Substitutions in an antibody Fv modelled against a bacterial DUF4258 domain-containing protein

Target sequence: MTGGDALDEFAFSRHAREEIQRRNIAESEVVAVLRQPEQVVPGHGGLQVYQSRIPVQGKQFLLRLVVNDAVDPAVVVTVYRTSKIDKYWRSE

Starting Fv, with heavy (HC) and light (LC) chains each numbered sequentially: VH: QVQLVQSGAEVRKPGASVKVSCKASGDTSISLIISWVRQAPGQGLEWMGSIVFIFGLTAYAQKFQGRVTITADESTSTAYMELSSLRSEDTAIYYCARSRLRNRYLSSWGKGTLVTVSS VL: DIQMTQSPSTLSASIGDRVTITCRASEGIGNYLAWYQQKPGKAPKLLIYKTSNLASGAPSRFSGSGSGTDFTLTISSLQPDDFATYYCQQDYSDALTFGGGTKLEIK

Predicted starting complex, target first:
Amino acid sequence: MTGGDALDEFAFSRHAREEIQRRNIAESEVVAVLRQPEQVVPGHGGLQVYQSRIPVQGKQFLLRLVVNDAVDPAVVVTVYRTSKIDKYWRSE
Amino acid sequence: QVQLVQSGAEVRKPGASVKVSCKASGDTSISLIISWVRQAPGQGLEWMGSIVFIFGLTAYAQKFQGRVTITADESTSTAYMELSSLRSEDTAIYYCARSRLRNRYLSSWGKGTLVTVSS
Amino acid sequence: DIQMTQSPSTLSASIGDRVTITCRASEGIGNYLAWYQQKPGKAPKLLIYKTSNLASGAPSRFSGSGSGTDFTLTISSLQPDDFATYYCQQDYSDALTFGGGTKLEIK
């Protein structure tokens, strides 16, 4: 009966924090995607990717948060934004 | 298992400011989000604002916008709430509470800080 | 800000009664609703989160239901320990808001 409480806890790696700054990614959008991702898809190496489309100056991008949820708390490993939405977007 | 320890009671005159602290202890390896909620005598709960520690991202209730400032010091795991231009109506118990990142329900609460505003 | 309307403001009930408290949001909030219990002189305590999930340590006689704009907290069989004030709260938006509270008097 432990479920959802552990999944609501997240940490950010030093690398993820550096990438948010370096890539000039809006921190509010990172929190929003982590809070309510449009999709959670498998990533490289058994990681999960929390992703949502976000508008940037009228153009859609995919904000991708690479998460290790095999640990408690789960860890955001890296964050990046891409215009190549179709490459990563999971169709129903 | 995050415990919240608040600073002690304060007495202020109208027009002054007050700053209340909230120190998180226990398992603080997780991202901290602290909300401030006040309760005037005999009244209900009133959310004032919240802060996401690692980013310093704040949200404020419209009623308090311009009078409240919420800050955080991640290195000491401490949040602060400063309320300016105090009025007698600001007499209340001020609680800090911890929310989770994905869902902002308030899972752990401090014991409250009484702020009394009187001439 | 999303307004939360809670009713009734005061409720008197006997030990063993089934008690229902309602909460209405001014716009749809999905299932992002929590309930808190507050006893006199104490901080509030989380009781229900995400509409229907019991918080750790909450008695099983408490249940929550609803969706969208209309929500209920139910106590299936009132106990002496349930004398308290109950608050609903939405966490759908960045600006959290509480209902006005329901004071439960056991009689």
């Amino acid at each position: 009966m432990t479920g959802g409480d552990a999944l609501d806890e997240f940490a950010f790696s030093r690398h993820a924090r550096e990438e948010i700054q370096r890539r000039n990614i809006a921190e509010s959008e990172v929190v929003a995607v982590l809070r309510q991702p449009e999709q959670v898809v498998p990533g490289h190496g058994g990681l999960q990717v929390y992703q949502s489309r976000i508008p940037v100056q009228g153009k859609q991008f995919l904000l991708r948060l690479v998460v290790n949820d095999a640990v408690d708390p789960a860890v955001v490993v890296t964050v990046y934004r891409t215009s190549k939405i179709d490459k990563y977007w999971r169709s129903e | 298992q995050v415990q919240l320890v608040q600073s002690g009671a304060e007495v202020r005159k109208p027009g002054a400011s007050v700053k209340v602290s909230c120190k998180a202890s226990g398992d603080t390896s997780i991202s901290l989000i602290i909300s401030w909620v006040r309760q005037a005598p005999g009244q209900g709960l009133e959310w004032m604002g919240s802060i996401v520690f690692i980013f310093g991202l704040t949200a404020y209730a419209q009623k308090f916008q311009g009078r409240v400032t919420i800050t955080a010091d991640e290195s000491t795991s401490t949040a602060y709430m400063e309320l300016s231009s105090l009025r007698s109506e600001d007499t209340a118990i001020y609680y800090c509470a911890r929310s989770r990142l994905r869902n902002r329900y308030l899972s752990s609460w401090g014991k409250g800080t009484l702020v009394t505003v009187s001439s | 800000d999303i307004q939360m309307t809670q009713s009734p403001s005061t409720l008197s009930a006997s030990i063993g009664d089934r008690v229902t408290i309602t909460c209405r949001a001014s716009e749809g909030i999905g299932n992002y609703l929590a309930w808190y219990q507050q006893k006199p002189g104490k901080a509030p305590k989380l009781l229900i989160y995400k509409t229907s999930n019991l918080a750790s340590g909450a008695p099983s006689r408490f249940s929550g239901s609803g969706s969208g704009t209309d929500f209920t907290l139910t106590i299936s069989s009132l106990q002496p320990d349930d004398f308290a004030t109950y608050y609903c709260q939405q966490d759908y938006s960045d600006a959290l808001t509480f209902g006005g509270g329901t004071k439960l008097e056991i009689k």

All structures and outcomes are computational predictions, untested by experiment.

Trial 1. Glycine in place of HC Leu101 is paired with phenylalanine in place of HC Asn103, both in CDR-H3. The leucine packs against target Phe10, Val31 and Leu34, while the asparagine grazes target Asp8. Under these substitutions, predicted binding is far worse, and no reliable complex emerges. Glycine probably leaves a hydrophobic patch uncovered, although the phenylalanine may contribute.

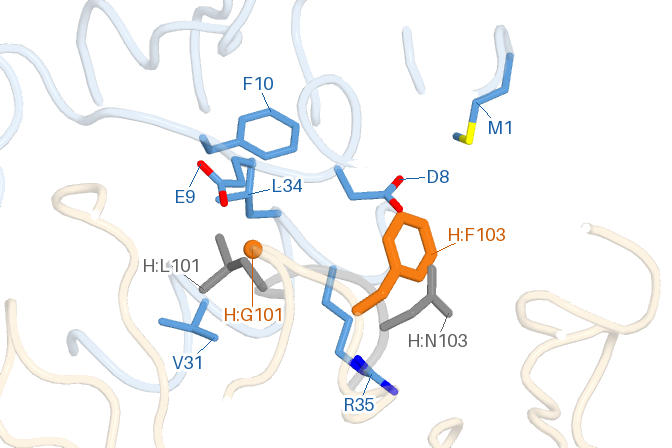
Glycine at HC 101 and phenylalanine at HC 103 near target Asp8, Phe10, Val31 and Leu34, with old side chains gray, new ones orange and target residues blue. These views use one predicted model apiece and draw its polar contacts as dashes; the text goes by what most predictions agree on, which may be fewer bonds.

Trial 2. The starting design receives glutamate in place of HC Ser99, which has no stable contact, and serine in place of HC Arg100, which lies against target Asp8 and salt-bridges Glu9. Predicted binding strength is higher, and this variant becomes the current lead. HC Glu99 forms a salt bridge with target Arg35, and HC Ser100 hydrogen-bonds to target Glu9. The new charge pair plausibly helps, though neither substitution is tested alone.

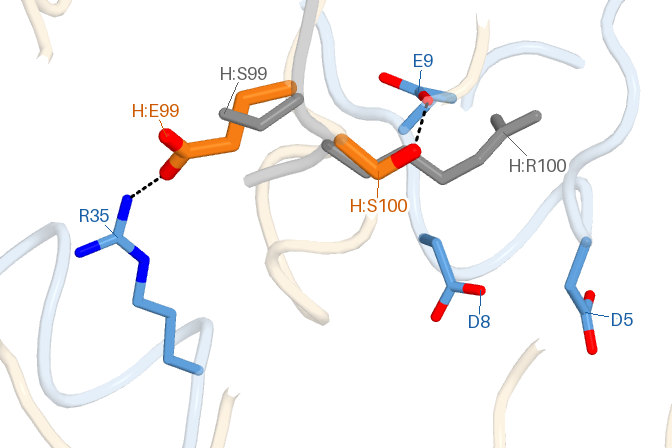
Glutamate at HC 99 and serine at HC 100, with target Asp8, Glu9 and Arg35.

Trial 3. Asparagine in place of HC Ser31 (CDR-H1) accompanies phenylalanine in place of HC Leu57 (CDR-H2). The serine hydrogen-bonds to the target Phe10 backbone and touches Phe12; the leucine contacts target Ser28 and Val31. The predicted verdict is a large loss. The backbone-to-backbone bond disappears, along with the contacts to target Phe12 and Val31, suggesting that one or both larger residues fit poorly.

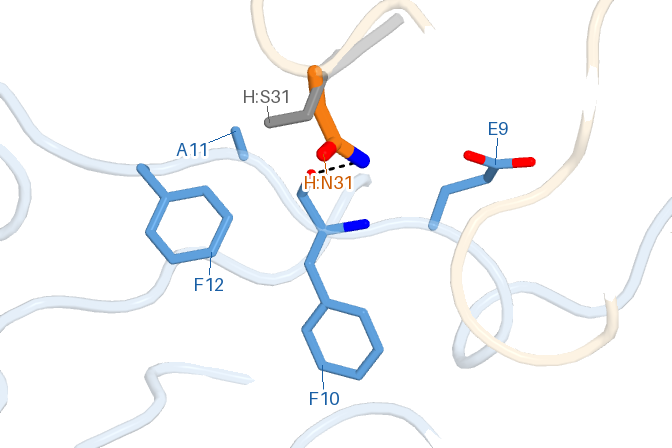
Asparagine at HC 31, with target Phe10, Ala11 and Phe12.

Trial 4. This trial puts valine in place of HC Ile54, which contacts target Phe12 and Arg17, and phenylalanine in place of HC Leu101, whose side chain now meets target Phe10 and Leu34. The variant is predicted to bind better and becomes the current lead. Valine preserves the isoleucine's contacts, while HC Phe101 also reaches target Phe12 and Val31. Fuller coverage of the hydrophobic patch is the likely reason.

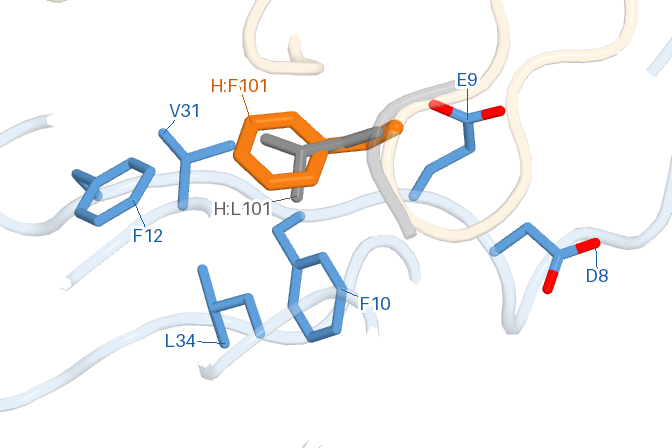
Phenylalanine at HC 101, with target Phe10, Phe12, Val31 and Leu34.

Trial 5. Tyrosine in place of HC Ser100 comes with leucine in place of HC Ser107. The former serine hydrogen-bonds to target Asp8 and Glu9, and the latter brushes target Thr2. With this pair, modelled binding is worse. The tyrosine rests against both acidic residues without hydrogen bonding, the leucine makes no lasting contact, and HC Tyr105 loses target Asp8. The new ring may crowd this polar region.

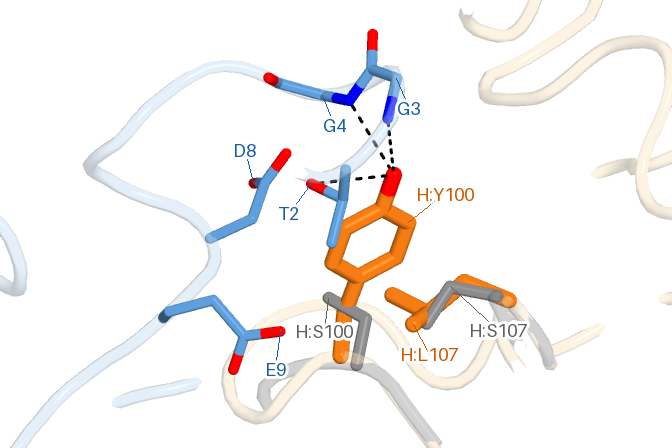
Tyrosine at HC 100 and leucine at HC 107, with target Thr2, Asp8 and Glu9.

Trial 6. The substitutions are aspartate in place of HC Phe55 and proline in place of HC Arg102. The phenylalanine sits against target Phe12, Ile20, Glu27 and Val31. The arginine pairs its backbone with target Asp8 and contacts Phe10, Arg35 and Tyr50. Expected binding strength is far below the current lead's, with no dependable pose. Either could be responsible: aspartate brings negative charge to a largely nonpolar site beside target Glu27, and proline cannot donate a backbone hydrogen bond.

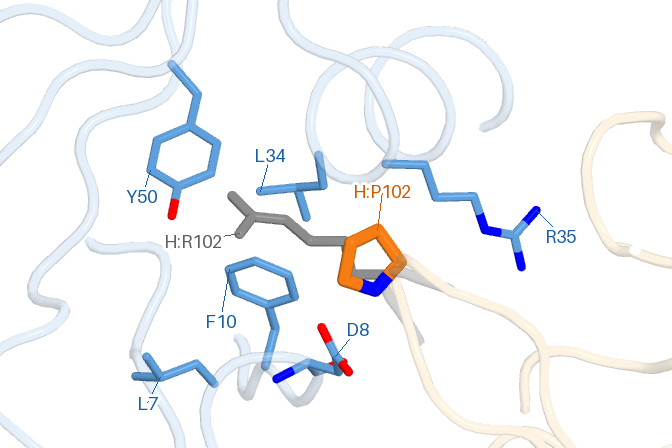
Proline at HC 102, overlaid on the earlier design's pose, with target Asp8, Phe10, Arg35 and Tyr50.

Trial 7. Alanine in place of HC Tyr105 is combined with threonine in place of LC Tyr92 (CDR-L3). The HC tyrosine touches target Gly4 and hydrogen-bonds to Asp5 and Asp8; the LC tyrosine only skims target Gln36. The computed result is a loss. Neither replacement holds a contact, and HC Ser100 loses its hydrogen bonds. Removing the more engaged HC tyrosine probably matters more.

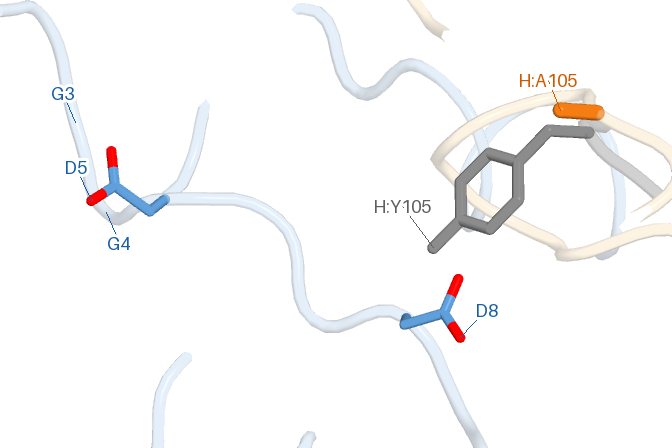
Alanine at HC 105, with target Gly4, Asp5 and Asp8.

Trial 8. Valine in place of HC Ile30, which contacts target Glu9 and Pro73, joins tyrosine in place of HC Phe55, which occupies the site around target Phe12 and Ile20. The variant is predicted to bind far worse. Valine keeps both contacts, but tyrosine loses target Ile20, suggesting that this site accommodates a hydroxyl poorly.

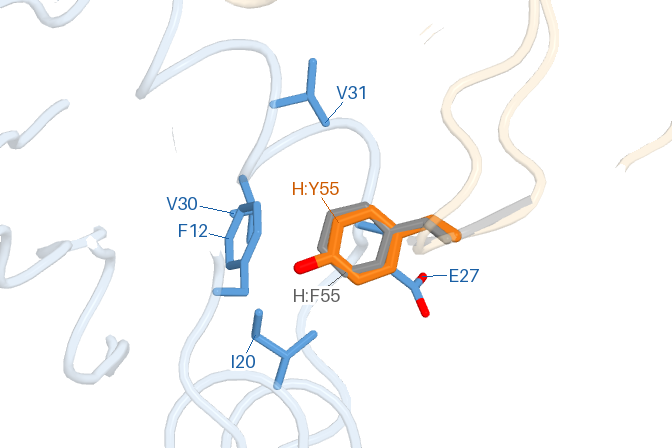
Tyrosine at HC 55, with target Phe12, Ile20, Glu27 and Val31.

Trial 9. This trial introduces histidine in place of HC Ser100, the hydrogen-bond partner of target Asp8 and Glu9, and tyrosine in place of HC Arg104, which lies against the like-charged target Arg35. Under these substitutions, predicted binding is much worse. Tyrosine removes the charge conflict and hydrogen-bonds to target Gln36, but histidine keeps neither serine bond, and HC Phe101 loses its backbone pairing with target Asp8. The loop may be displaced.

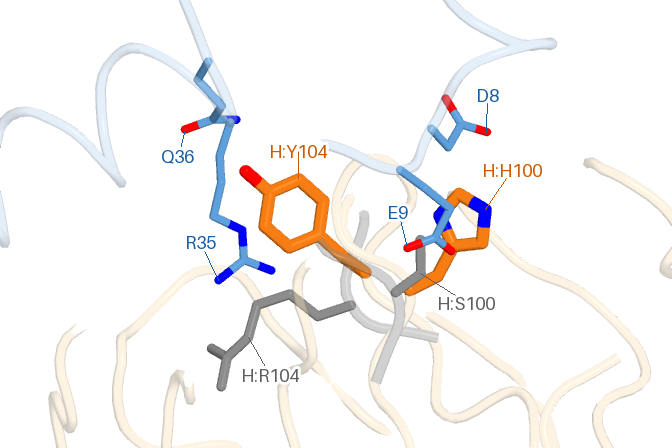
Histidine at HC 100 and tyrosine at HC 104, with target Asp8, Glu9, Arg35 and Gln36.

Trial 10. Arginine in place of LC Tyr32 (CDR-L1), which grazes target Gln36, is paired with threonine in place of LC Asp91, which has no stable contact here. Predicted binding strength is higher, making this the current lead. The arginine only brushes target Arg35 and Gln36, and the threonine makes no steady contact. HC Arg102 gains a hydrogen bond to the target Arg35 backbone, while HC Ser100 loses its bonds and LC Lys50 its salt bridge to target Asp5. These contacts do not readily explain the gain.

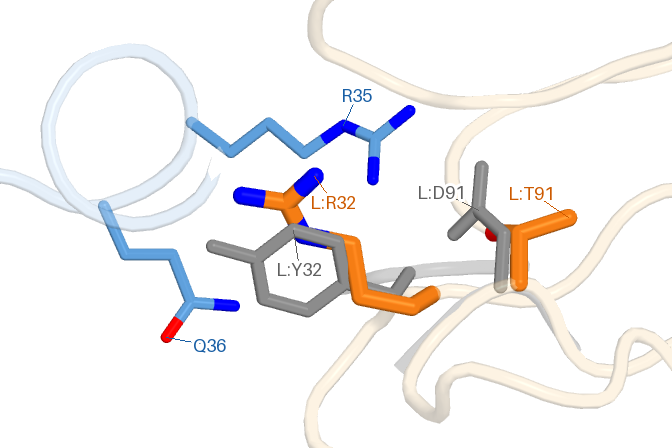
Arginine at LC 32 and threonine at LC 91, with target Arg35 and Gln36.

Trial 11. Valine in place of HC Ile30, beside target Glu9 and Pro73, returns with alanine in place of HC Asn103, which hydrogen-bonds to target Asp8. The predicted verdict is neutral, and the current lead stands. Valine retains its contacts, and new LC bonds to target Asp5 may offset the lost asparagine bond. Valine's apparent tolerance points to HC Tyr55 as the problem in trial 8.

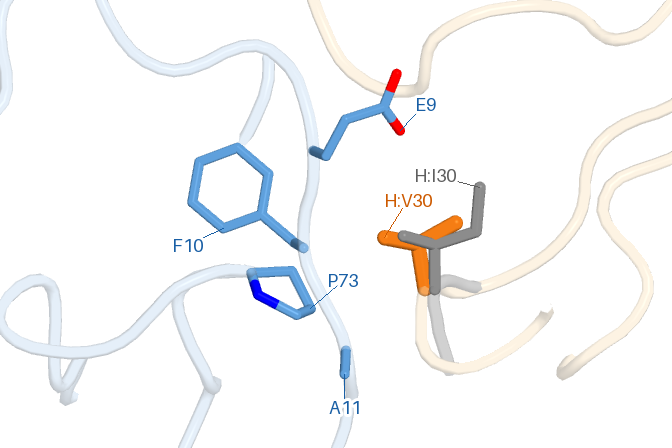
Valine at HC 30, with target Glu9 and Pro73.

Trial 12. Histidine in place of HC Phe55 accompanies arginine in place of HC Phe101. Both rings contact target Phe12 and Val31, the first also reaching Ile20 and Val30, the second Phe10 and Leu34. The variant is expected to bind far worse and yields no credible pose. Polar and charged groups probably cannot replace this hydrophobic packing.

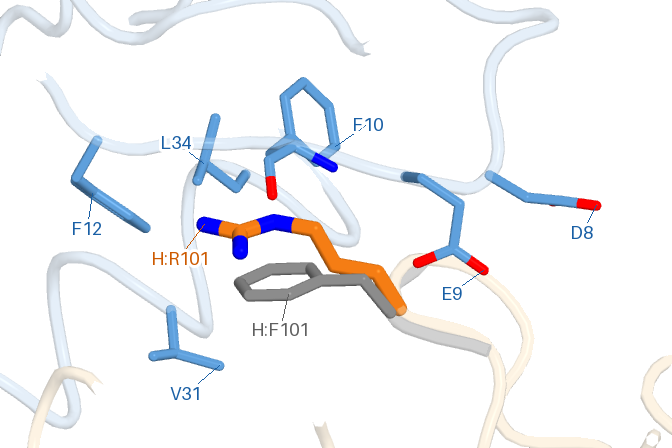
Arginine at HC 101, overlaid on the earlier design's pose, with target Phe10, Phe12, Val31 and Leu34.

Trial 13. Tyrosine in place of HC Phe101, on the hydrophobic patch, comes with serine in place of LC Arg32, at the fringe of target Arg35 and Gln36. Here, modelled binding is worse. Tyrosine keeps target Phe10 and Leu34 but loses Phe12 and Val31, and serine has no stable contact. The hydroxyl may prevent the ring from seating fully, although the LC substitution could also matter.

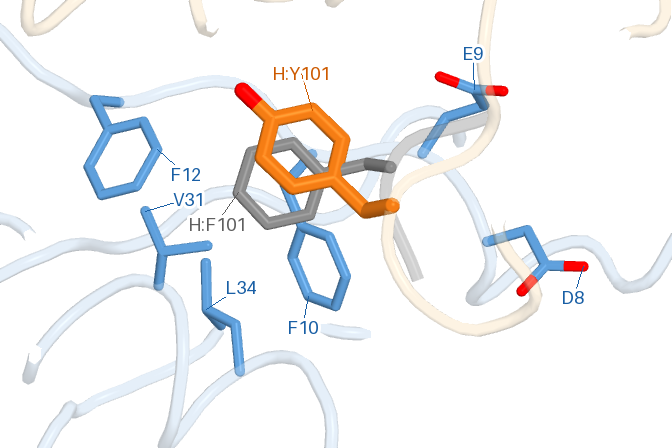
Tyrosine at HC 101, with target Phe10, Phe12, Val31 and Leu34.

Trial 14. The same two residues, with the same contacts, give way to leucine in place of HC Phe101 and asparagine in place of LC Arg32. Predicted binding strength is lower than the current lead's. Leucine also misses target Phe12 and Val31, and asparagine holds no contact. This supports a preference for phenylalanine, though loss of the arginine again confounds the comparison.

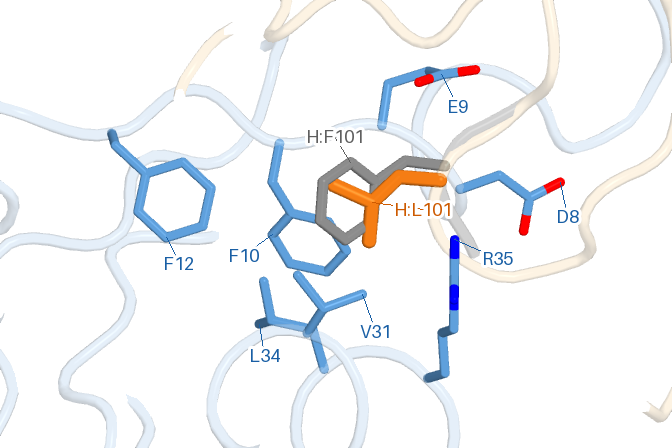
Leucine at HC 101, with target Phe10, Phe12, Val31 and Leu34.

Trial 15. Tyrosine in place of HC Arg104, against target Arg35, is combined with histidine in place of HC Tyr105, which packs and hydrogen-bonds with target Asp8. The computed verdict is a loss. The new tyrosine still meets target Arg35, but histidine makes no lasting contact, and HC Phe101 loses its backbone pairing with target Asp8. Disturbed contacts there probably outweigh any relief of charge repulsion.

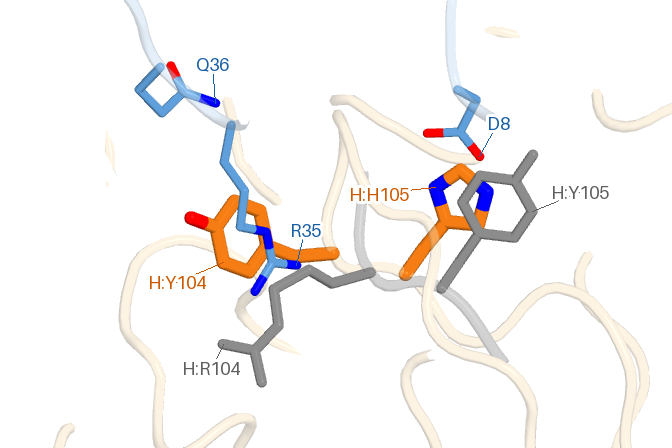
Tyrosine at HC 104 and histidine at HC 105, with target Asp8, Arg35 and Gln36.

Trial 16. Valine in place of HC Ile30, next to target Glu9 and Pro73, is paired with asparagine in place of HC Phe55, in its mostly nonpolar site. The variant is predicted to bind far worse. Valine again keeps its contacts, whereas asparagine touches only target Glu27. Lost packing against target Phe12, Ile20, Val30 and Val31 is the likely cause.

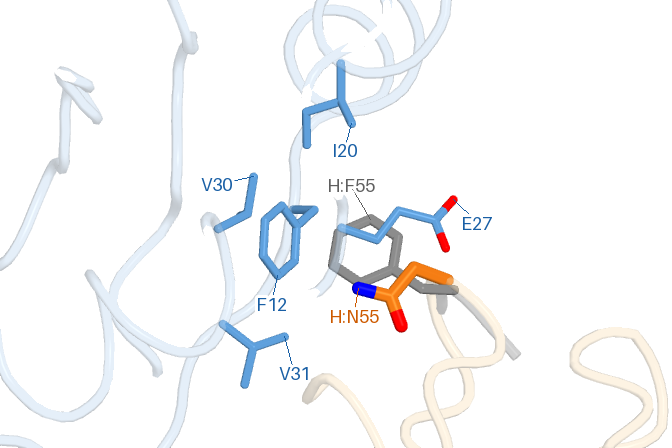
Asparagine at HC 55, with target Phe12, Ile20, Glu27, Val30 and Val31.

Trial 17. Glycine in place of HC Ser29, which skims target Ala11 and Pro73, joins serine in place of HC Arg102, which contacts target Gly4, Asp5, Asp8 and Arg35. Under these substitutions, predicted binding is essentially unaffected, and the current lead stands. Glycine remains peripheral. Serine retains only target Asp8, including the backbone pairing, while HC Ser100 and HC Asn103 gain bonds to that residue. The backbone may matter more here than the side chain.

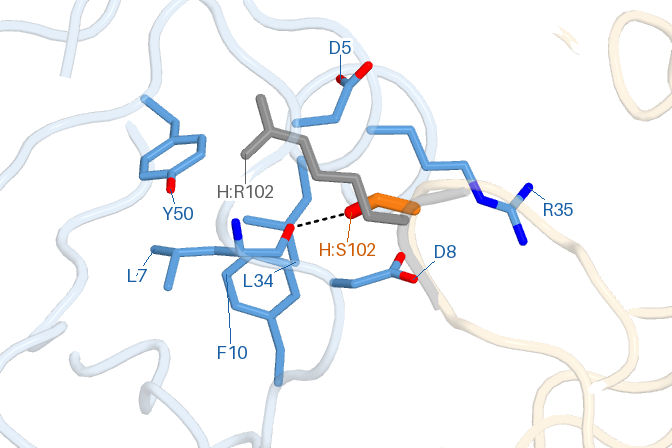
Serine at HC 102, with target Asp5, Asp8 and Arg35.

The best design overall comes from trial 10 and is predicted to bind far better than the start, with a confidently modelled interface. It carries HC Val54, HC Glu99, HC Ser100, HC Phe101, LC Arg32 and LC Thr91.

Final sequence: VH: QVQLVQSGAEVRKPGASVKVSCKASGDTSISLIISWVRQAPGQGLEWMGSIVFVFGLTAYAQKFQGRVTITADESTSTAYMELSSLRSEDTAIYYCARESFRNRYLSSWGKGTLVTVSS VL: DIQMTQSPSTLSASIGDRVTITCRASEGIGNRLAWYQQKPGKAPKLLIYKTSNLASGAPSRFSGSGSGTDFTLTISSLQPDDFATYYCQQTYSDALTFGGGTKLEIK

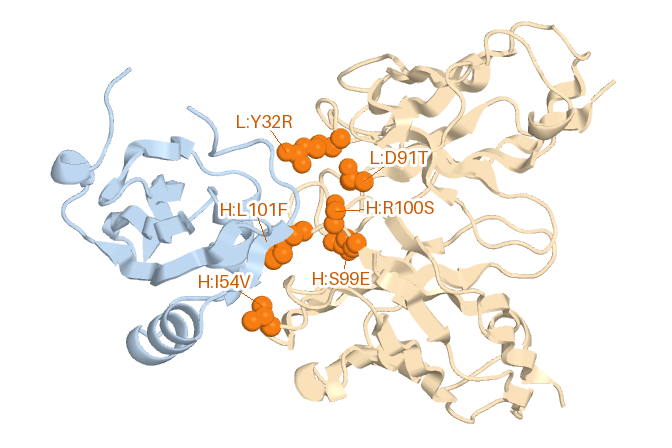
The whole final complex, with the target pale blue, the binder pale orange and side chains that differ from the start as orange spheres.

For this target, the predictions favor phenylalanines at HC 55 and HC 101, covering the hydrophobic surface of target Phe10, Phe12, Ile20, Val30, Val31 and Leu34, flanked by aliphatic HC Val54 and HC Leu57. Around them, they favor complementary charges: HC Glu99 with target Arg35, HC Arg98 with target Glu9, and framework HC Glu74 with target Arg17. They also favor small serines at HC 31 and HC 100, tyrosine at HC 105 beside target Asp8, and backbone pairing from HC 31 to target Phe10 and from HC 101 and HC 102 to target Asp8. LC Arg32 and LC Thr91 are favored together, for unclear reasons.

Because substitutions come in pairs, individual effects remain inferences. The predictions argue against polar or charged replacements for either phenylalanine, even tyrosine, and against rings at HC 100, smaller residues at HC 101 and HC 105, and possibly proline at HC 102.